Scientist: The target is an Aspergillus inhibitor I9 domain-containing protein: MPAITLNSSATDEQIKQVKDSITSSGGSIKSDFELVKGFTAEVPEGMVGVLSNHDFIENVEEDANVSTQR

The starting antibody Fv, numbered sequentially along each chain, is: VH: QVQLVQSGAEVKKPGSSVKVSCKASGGTFRKSRIHWVRQAPGQGLEWMGIILPRSGLTYYNQRFKGRVTITADESTSTAYMELSSLRSEDTAVYYCARRLRDYPTNTLHVVWGQGTLVTVSS VL: DIVMTQTPLSLSVTPGQPASISCRSSQSLESALSPYSLHWYLQKPGQSPQLLIYEISNRASGVPDRFSGSGSGTDFTLKISRVEAEDVGVYYCMQSVGAVPTFGQGTKLEIK

Structure prediction before any mutation:
Amino acid sequence: MPAITLNSSATDEQIKQVKDSITSSGGSIKSDFELVKGFTAEVPEGMVGVLSNHDFIENVEEDANVSTQR
Amino acid sequence: QVQLVQSGAEVKKPGSSVKVSCKASGGTFRKSRIHWVRQAPGQGLEWMGIILPRSGLTYYNQRFKGRVTITADESTSTAYMELSSLRSEDTAVYYCARRLRDYPTNTLHVVWGQGTLVTVSS
Amino acid sequence: DIVMTQTPLSLSVTPGQPASISCRSSQSLESALSPYSLHWYLQKPGQSPQLLIYEISNRASGVPDRFSGSGSGTDFTLKISRVEAEDVGVYYCMQSVGAVPTFGQGTKLEIK
Repeated sequence: MPAITLNSSATDEQIKQVKDSITSSGGSIKSDFELVKGFTAEVPEGMVGVLSNHDFIENVEEDANVSTQR
Repeated sequence: QVQLVQSGAEVKKPGSSVKVSCKASGGTFRKSRIHWVRQAPGQGLEWMGIILPRSGLTYYNQRFKGRVTITADESTSTAYMELSSLRSEDTAVYYCARRLRDYPTNTLHVVWGQGTLVTVSS
Repeated sequence: DIVMTQTPLSLSVTPGQPASISCRSSQSLESALSPYSLHWYLQKPGQSPQLLIYEISNRASGVPDRFSGSGSGTDFTLKISRVEAEDVGVYYCMQSVGAVPTFGQGTKLEIK
């Protein structure tokens, strides 16, 4: 399940736009992080590329959904 | 000064694999995005894939999915692109590029490696 | 994939004269998540590409103000107000709205 971390300069509105884009594409938001701007989400596979190229997304970490890089 | 230095040119036979390295210096490798782009002789640019070195997350152009593997080693600040099952049409210059936004100035910086010629011939 | 189409594919310009390069996308590049994600690169002879204009109209660091970009939707333009000898090379537009970034075919600029 991807953990999505945004740049510290991201506004609450920008964070919401990312979350809304995920849910609009059929994904779901699971939990917010407390210490950094970020959350965990179920992300549709087609959207991983869009998020990976998005400047405000500082990091996307795969955990339970990636046992080997494909 | 941020620089990307790639491994040297290679000559390969069809059906083999090639692994090109891209070493970053003078920058924050962990927080960067490393893209791979190729250019066949006399042709335009074709995006192959991306890695986020911090997480190891990759995303590939579907035209290469199954043949391309991109990895990164944070300890050496080096990204790698491996292309398998080589064909003659894979003859190209392979570039790595580092994209980084400078948030204090909201300026986008993109630095390209010098390119690695891979020639596939029998 | 979003197809990017450049015109002209080749351009021969007298020094000091203006140049204009058009880039058209197969679908709108307007996106709430990735707005303005149309960029221009210059590949000088024998060199790697270099970022020239990002996000439609912003000049990359060190790029002279004779370069400007504009456009919206599916139609984008790079203009050089006065071409100089060091401007020779191949110009590429690139979109980064979709999951797979794509480039135009390139426009070769030469000096007459």

All structures and binding effects here are computed rather than measured.

The first candidate swaps VH isoleucine 50 to arginine, VH tyrosine 103 to isoleucine, VL glutamate 55 to aspartate and VL glycine 98 to glutamate. On the target, the old residues respectively touch Ser52, contact Asn7, Ser9, Asp55 and Phe56, sit near like-charged Asp55, and graze Val50 and Asn53. Should this be considered a gain-of-binding variant?

Colleague: Yes, it gains predicted binding, and all four swaps carry forward. VH Arg50 hydrogen-bonds to target Ser52 and the Gly49 backbone, while VH Ile103 keeps the packing but loses tyrosine's hydrogen bonds. The VL Glu98 backbone bonds to target Asn53, and VL Asp55 makes no steady contact. New bonds and less repulsion may both help.

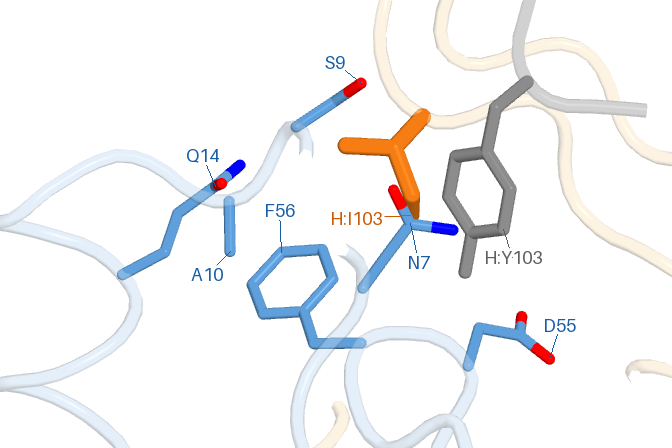
VH tyrosine 103 to isoleucine is shown by target Asn7, Ser9 and Phe56, with the old side chain gray, the new orange and the target blue. These views use one predicted model apiece and draw its polar contacts as dashes; a bond that most other predictions lack is treated as absent in the text.

Scientist: Next come VL glutamate 98 to glycine and VL proline 101 to asparagine. The glutamate's backbone bonds to target Asn53, which the proline grazes. What is the expected affinity change?

Colleague: An increase, so both stay. Glycine keeps the backbone bond, which needs no side chain, and VL Asn101 adds a hydrogen bond to target Asn53, plausibly explaining the gain.

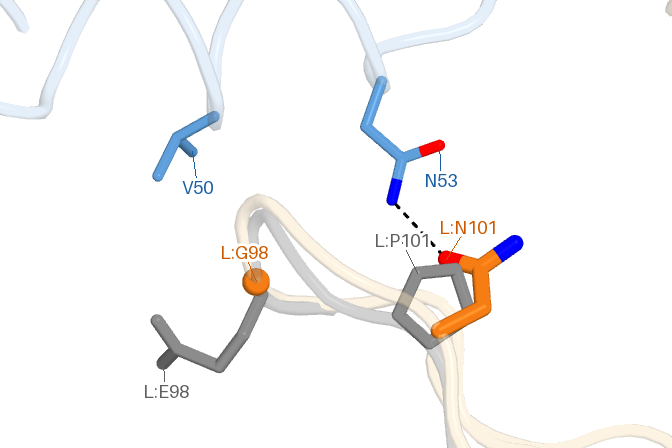
VL glutamate 98 to glycine and proline 101 to asparagine appear beside target Val50 and Asn53.

Scientist: VH Arg99 forms a salt bridge with target Asp55, and VH Pro104 rests against target Ser9. Does swapping arginine 99 to histidine and proline 104 to leucine make the association less stable?

Colleague: Yes, it is predicted to be far less stable. Leucine still touches target Ser9, but the shorter, mostly neutral histidine loses contact. The missing salt bridge is the likelier cause.

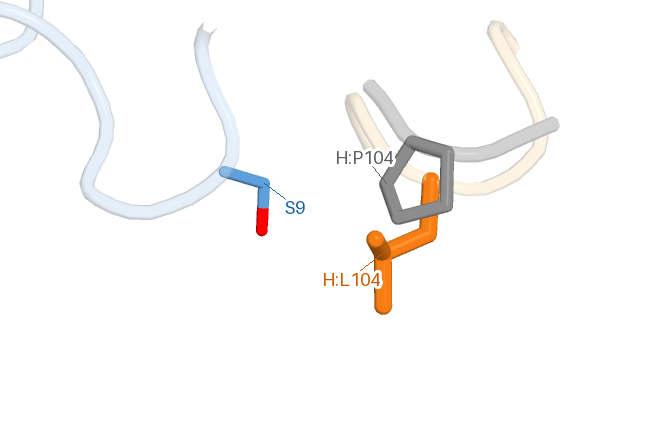
VH proline 104 to leucine is shown with target Ser9.

Scientist: VH Arg50 bonds to target Gly49, Ser52 and Asn53, while VL Tyr36 brushes target Phe56. Give a verdict on arginine 50 to isoleucine with tyrosine 36 to asparagine: tighter, looser or the same?

Colleague: Looser, as modelled. Isoleucine hardly reaches the target, and asparagine has no steady partner. Losing arginine's hydrogen bonds probably matters most.

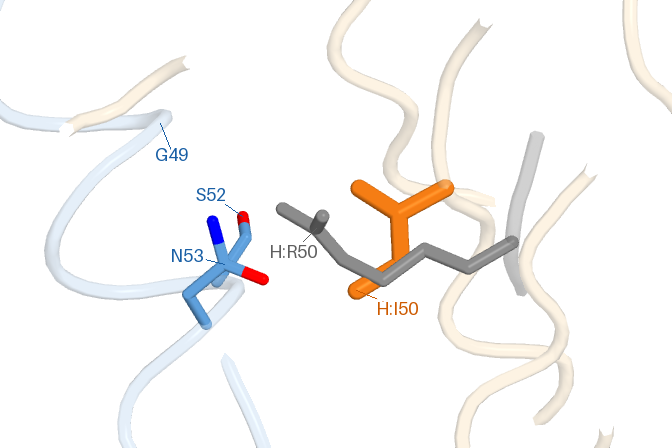
VH arginine 50 to isoleucine appears with target Gly49, Ser52 and Asn53.

Scientist: VH Leu52 lies against target Ser52, and VL Ala99 against target Gly49 and Val50. Are leucine 52 to glutamine and alanine 99 to leucine likely to reinforce the interaction?

Colleague: No, they are predicted to undermine it severely. No reliable pose emerges, so crowding of the target helix by the larger leucine is only a guess.

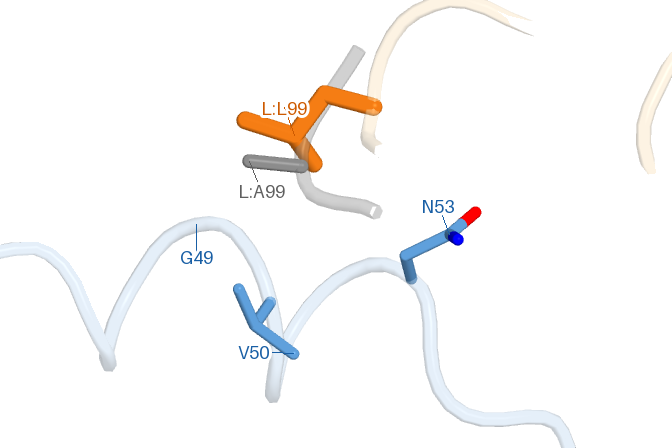
VL alanine 99 to leucine is drawn with target Gly49, Val50 and Asn53.

Scientist: VH Arg30 skims target Glu58, and VH Ile103 packs against target Asn7, Ser9 and Phe56. Does arginine 30 to glycine with isoleucine 103 to glutamate count as a gain of binding?

Colleague: No, the predicted effect is neutral, and neither is kept. Glutamate hydrogen-bonds to target Asn7 and Ser9, but VH Arg54 loses its salt bridge to target Glu58, perhaps cancelling any benefit.

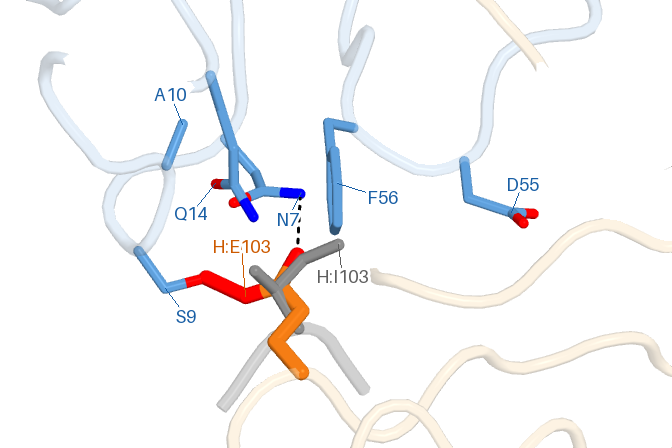
VH isoleucine 103 to glutamate appears among target Asn7, Ser9 and Phe56.

Scientist: VL Leu33 touches target Val18, Ser21, Val50, Leu51 and His54, with a backbone bond to the last. What affinity change is expected from leucine 33 to asparagine?

Colleague: An increase, making this the best design so far. Asparagine retains the backbone bond and the contact with target Ser21, and VL Tyr36 settles against target Phe56. With so much packing lost, the contacts don't readily explain the gain.

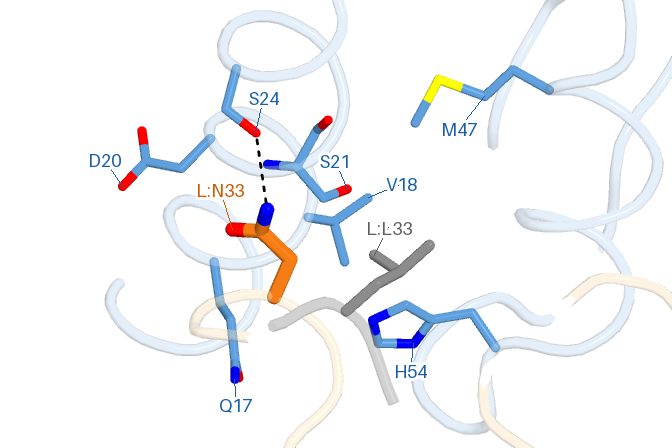
VL leucine 33 to asparagine is shown near target Val18, Ser21 and His54.

Scientist: Does VH isoleucine 103 to leucine, at the contact with target Asn7, Ser9 and Phe56, destabilize the association?

Colleague: No, predicted stability is about the same, and isoleucine stays. Leucine adds contact with target Ala10 and a backbone bond to target Gln14, but these equally sized hydrophobic residues seem interchangeable here.

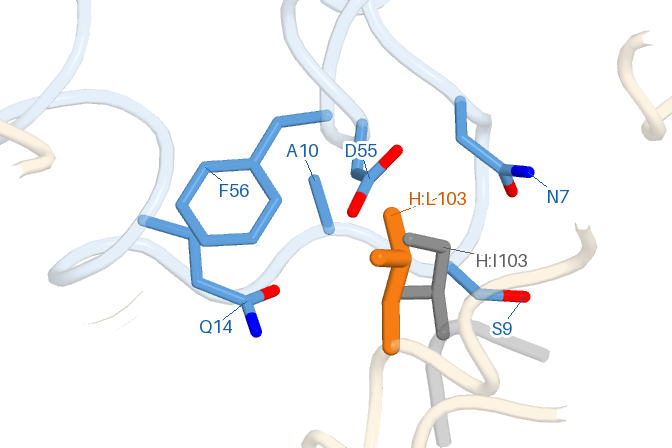
VH isoleucine 103 to leucine is drawn with target Asn7, Ser9, Ala10, Gln14 and Phe56.

Scientist: Now take VH arginine 50 to serine, VH leucine 52 to glutamine, VH isoleucine 103 to glutamine and VL asparagine 33 to glutamine. The first two old residues meet the target helix around Ser52, the third its Phe56 patch, and the fourth its Ser21 and His54. Tighter, looser or the same?

Colleague: Far looser by prediction, with no dependable pose. Removing hydrogen bonds and hydrophobic packing together may be too much, but no swap can be singled out.

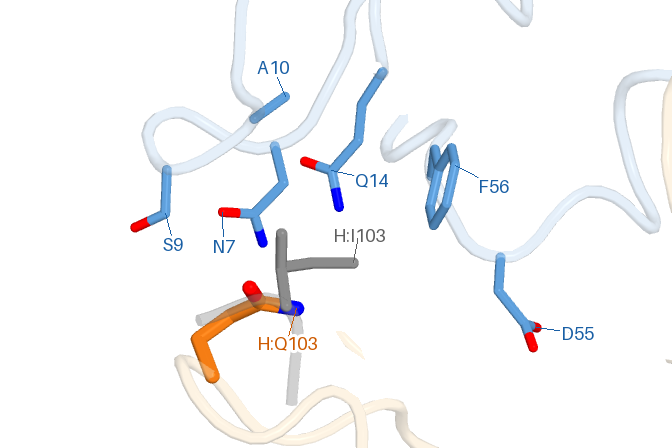
VH isoleucine 103 to glutamine is laid onto the earlier design's pose near target Asn7, Ser9 and Phe56.

Scientist: Consider VH arginine 50 to isoleucine with VH isoleucine 103 to tyrosine, replacing those same partners of the target helix and Phe56 patch. Is the interaction likely reinforced?

Colleague: No, it is predicted to be badly undermined, and the pose is uncertain. Arginine's lost bonds are a plausible cause, though the starting design has both these residues, so context may matter.

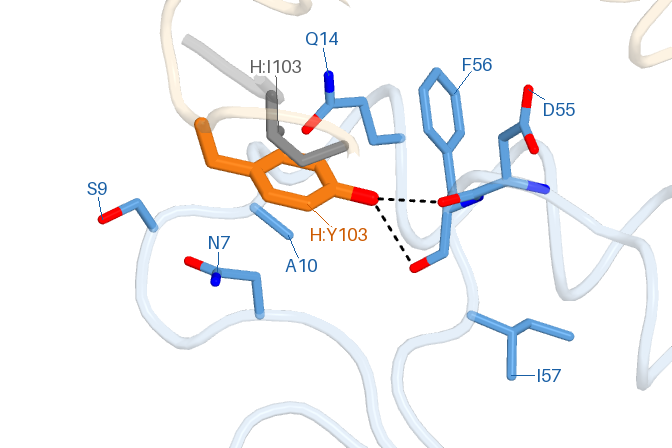
VH isoleucine 103 to tyrosine appears beside target Asn7, Ser9, Asp55 and Phe56.

Scientist: What about VH arginine 50 to isoleucine with VL asparagine 101 to proline? Both old residues hydrogen-bond to target Asn53. Is this a gain-of-binding variant?

Colleague: No, it loses predicted binding. Isoleucine touches target Ser52 and proline target Asn53, but neither side chain can hydrogen-bond. VL Ser96 and Gly98 also lose backbone bonds to target Asn53, and a new one from VL Ala99 apparently cannot compensate.

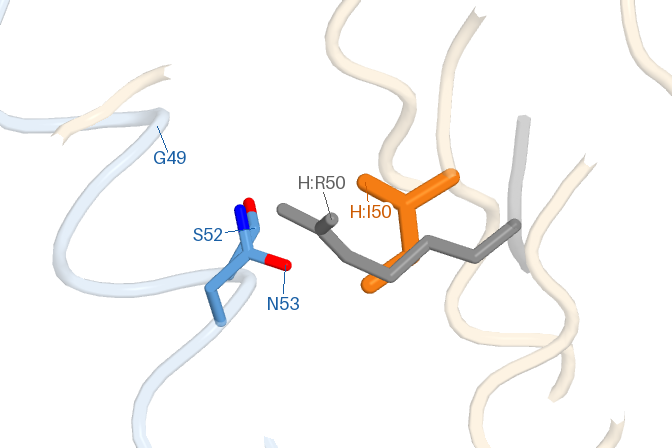
VH arginine 50 to isoleucine is shown against target Gly49, Ser52 and Asn53.

Scientist: What affinity change is expected from VH arginine 50 to glutamine alone, where arginine bonds to target Gly49, Ser52 and Asn53?

Colleague: A large decrease. Glutamine bonds only to target Asn53. VH Arg33 shifts there too, leaving the target's Ser52 and Ile57 backbone, and VH Ser55 loses its bond to target Asn59. Polarity alone seems insufficient without arginine's reach and multiple hydrogen-bond donors.

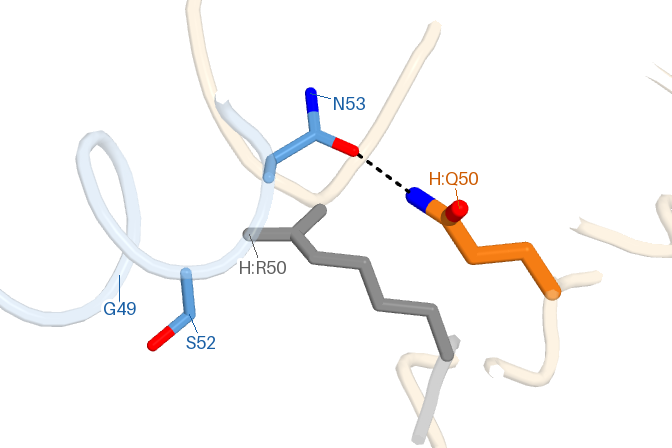
VH arginine 50 to glutamine is drawn beside target Gly49, Ser52 and Asn53.

Scientist: VH Ser55 hydrogen-bonds to target Asn59, and VH Arg101 forms a salt bridge with target Asp55. Do serine 55 to isoleucine and arginine 101 to glycine make the association less stable?

Colleague: Yes, far less stable in the prediction, with no trustworthy pose. Losing the hydroxyl, the positive charge or both could be responsible.

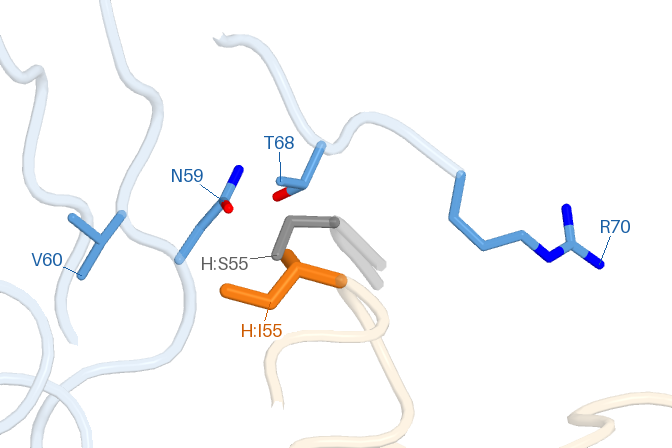
VH serine 55 to isoleucine appears near target Asn59, Val60, Thr68 and Arg70.

Scientist: VH Ile103 still meets target Asn7, Ser9 and Phe56, and VH Asn106 only just reaches the last. What is the verdict on isoleucine 103 to phenylalanine with asparagine 106 to threonine?

Colleague: Tighter, as modelled, and both carry forward. Phenylalanine extends the packing to target Ala10 and Gln14, while threonine rests on target Phe56. The broad ring and threonine's methyl group may together cover this patch more fully.

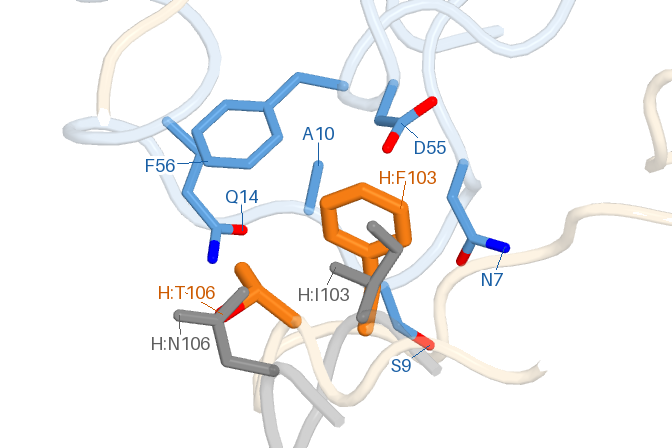
VH isoleucine 103 to phenylalanine and asparagine 106 to threonine are shown with target Asn7, Ser9, Ala10, Gln14 and Phe56.

Scientist: VH Arg50 bonds to target Gly49, Ser52 and Asn53, and the VL Asn33 backbone to target His54. Are arginine 50 to isoleucine and asparagine 33 to leucine likely to reinforce the interaction?

Colleague: No, they are predicted to weaken it greatly. Leucine regains packing with target Val18, Ser21 and His54, but isoleucine merely touches target Ser52. Given the earlier candidates, both reversals probably contribute.

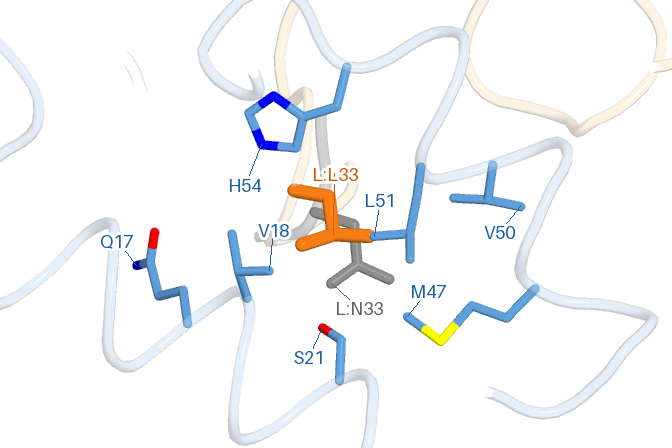
VL asparagine 33 to leucine appears near target Val18, Ser21 and His54, with the old binder laid onto the new pose.

Scientist: Which design is best overall?

Colleague: The one carrying VH Arg50, Phe103 and Thr106 with VL Asn33, Asp55 and Asn101, predicted to bind far better than the start: VH: QVQLVQSGAEVKKPGSSVKVSCKASGGTFRKSRIHWVRQAPGQGLEWMGRILPRSGLTYYNQRFKGRVTITADESTSTAYMELSSLRSEDTAVYYCARRLRDFPTTTLHVVWGQGTLVTVSS VL: DIVMTQTPLSLSVTPGQPASISCRSSQSLESANSPYSLHWYLQKPGQSPQLLIYDISNRASGVPDRFSGSGSGTDFTLKISRVEAEDVGVYYCMQSVGAVNTFGQGTKLEIK

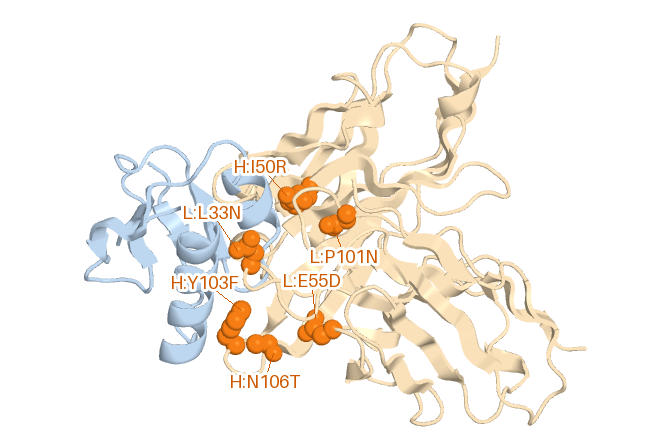
The final complex shows the target in pale blue and the binder in pale orange, with side chains that differ from the start as orange spheres.

Scientist: What does this target want from a binder?

Colleague: The predictions favor hydrogen bonds along target Gly49 to Ile57, supplied by long donors at VH Arg33 and Arg50, an amide at VL Asn101 and the nearby VL backbone. They favor positive charge opposite the acids, with VH Arg99 and Arg101 facing target Asp55 and VH Arg54 facing target Glu58. VH Phe103 with Thr106 suits the target's Phe56 patch, while hydrophobic VH Leu52 and Leu57 flank small, polar Ser55. At VL 33, asparagine is preferred to leucine.

Above all, avoid replacing VH Arg50, since every candidate that does so loses predicted binding. Removing the salt bridges to target Asp55, making VH 52 polar, or enlarging VH Ser55 or VL Ala99 also looks risky, though those swaps appear only in combinations.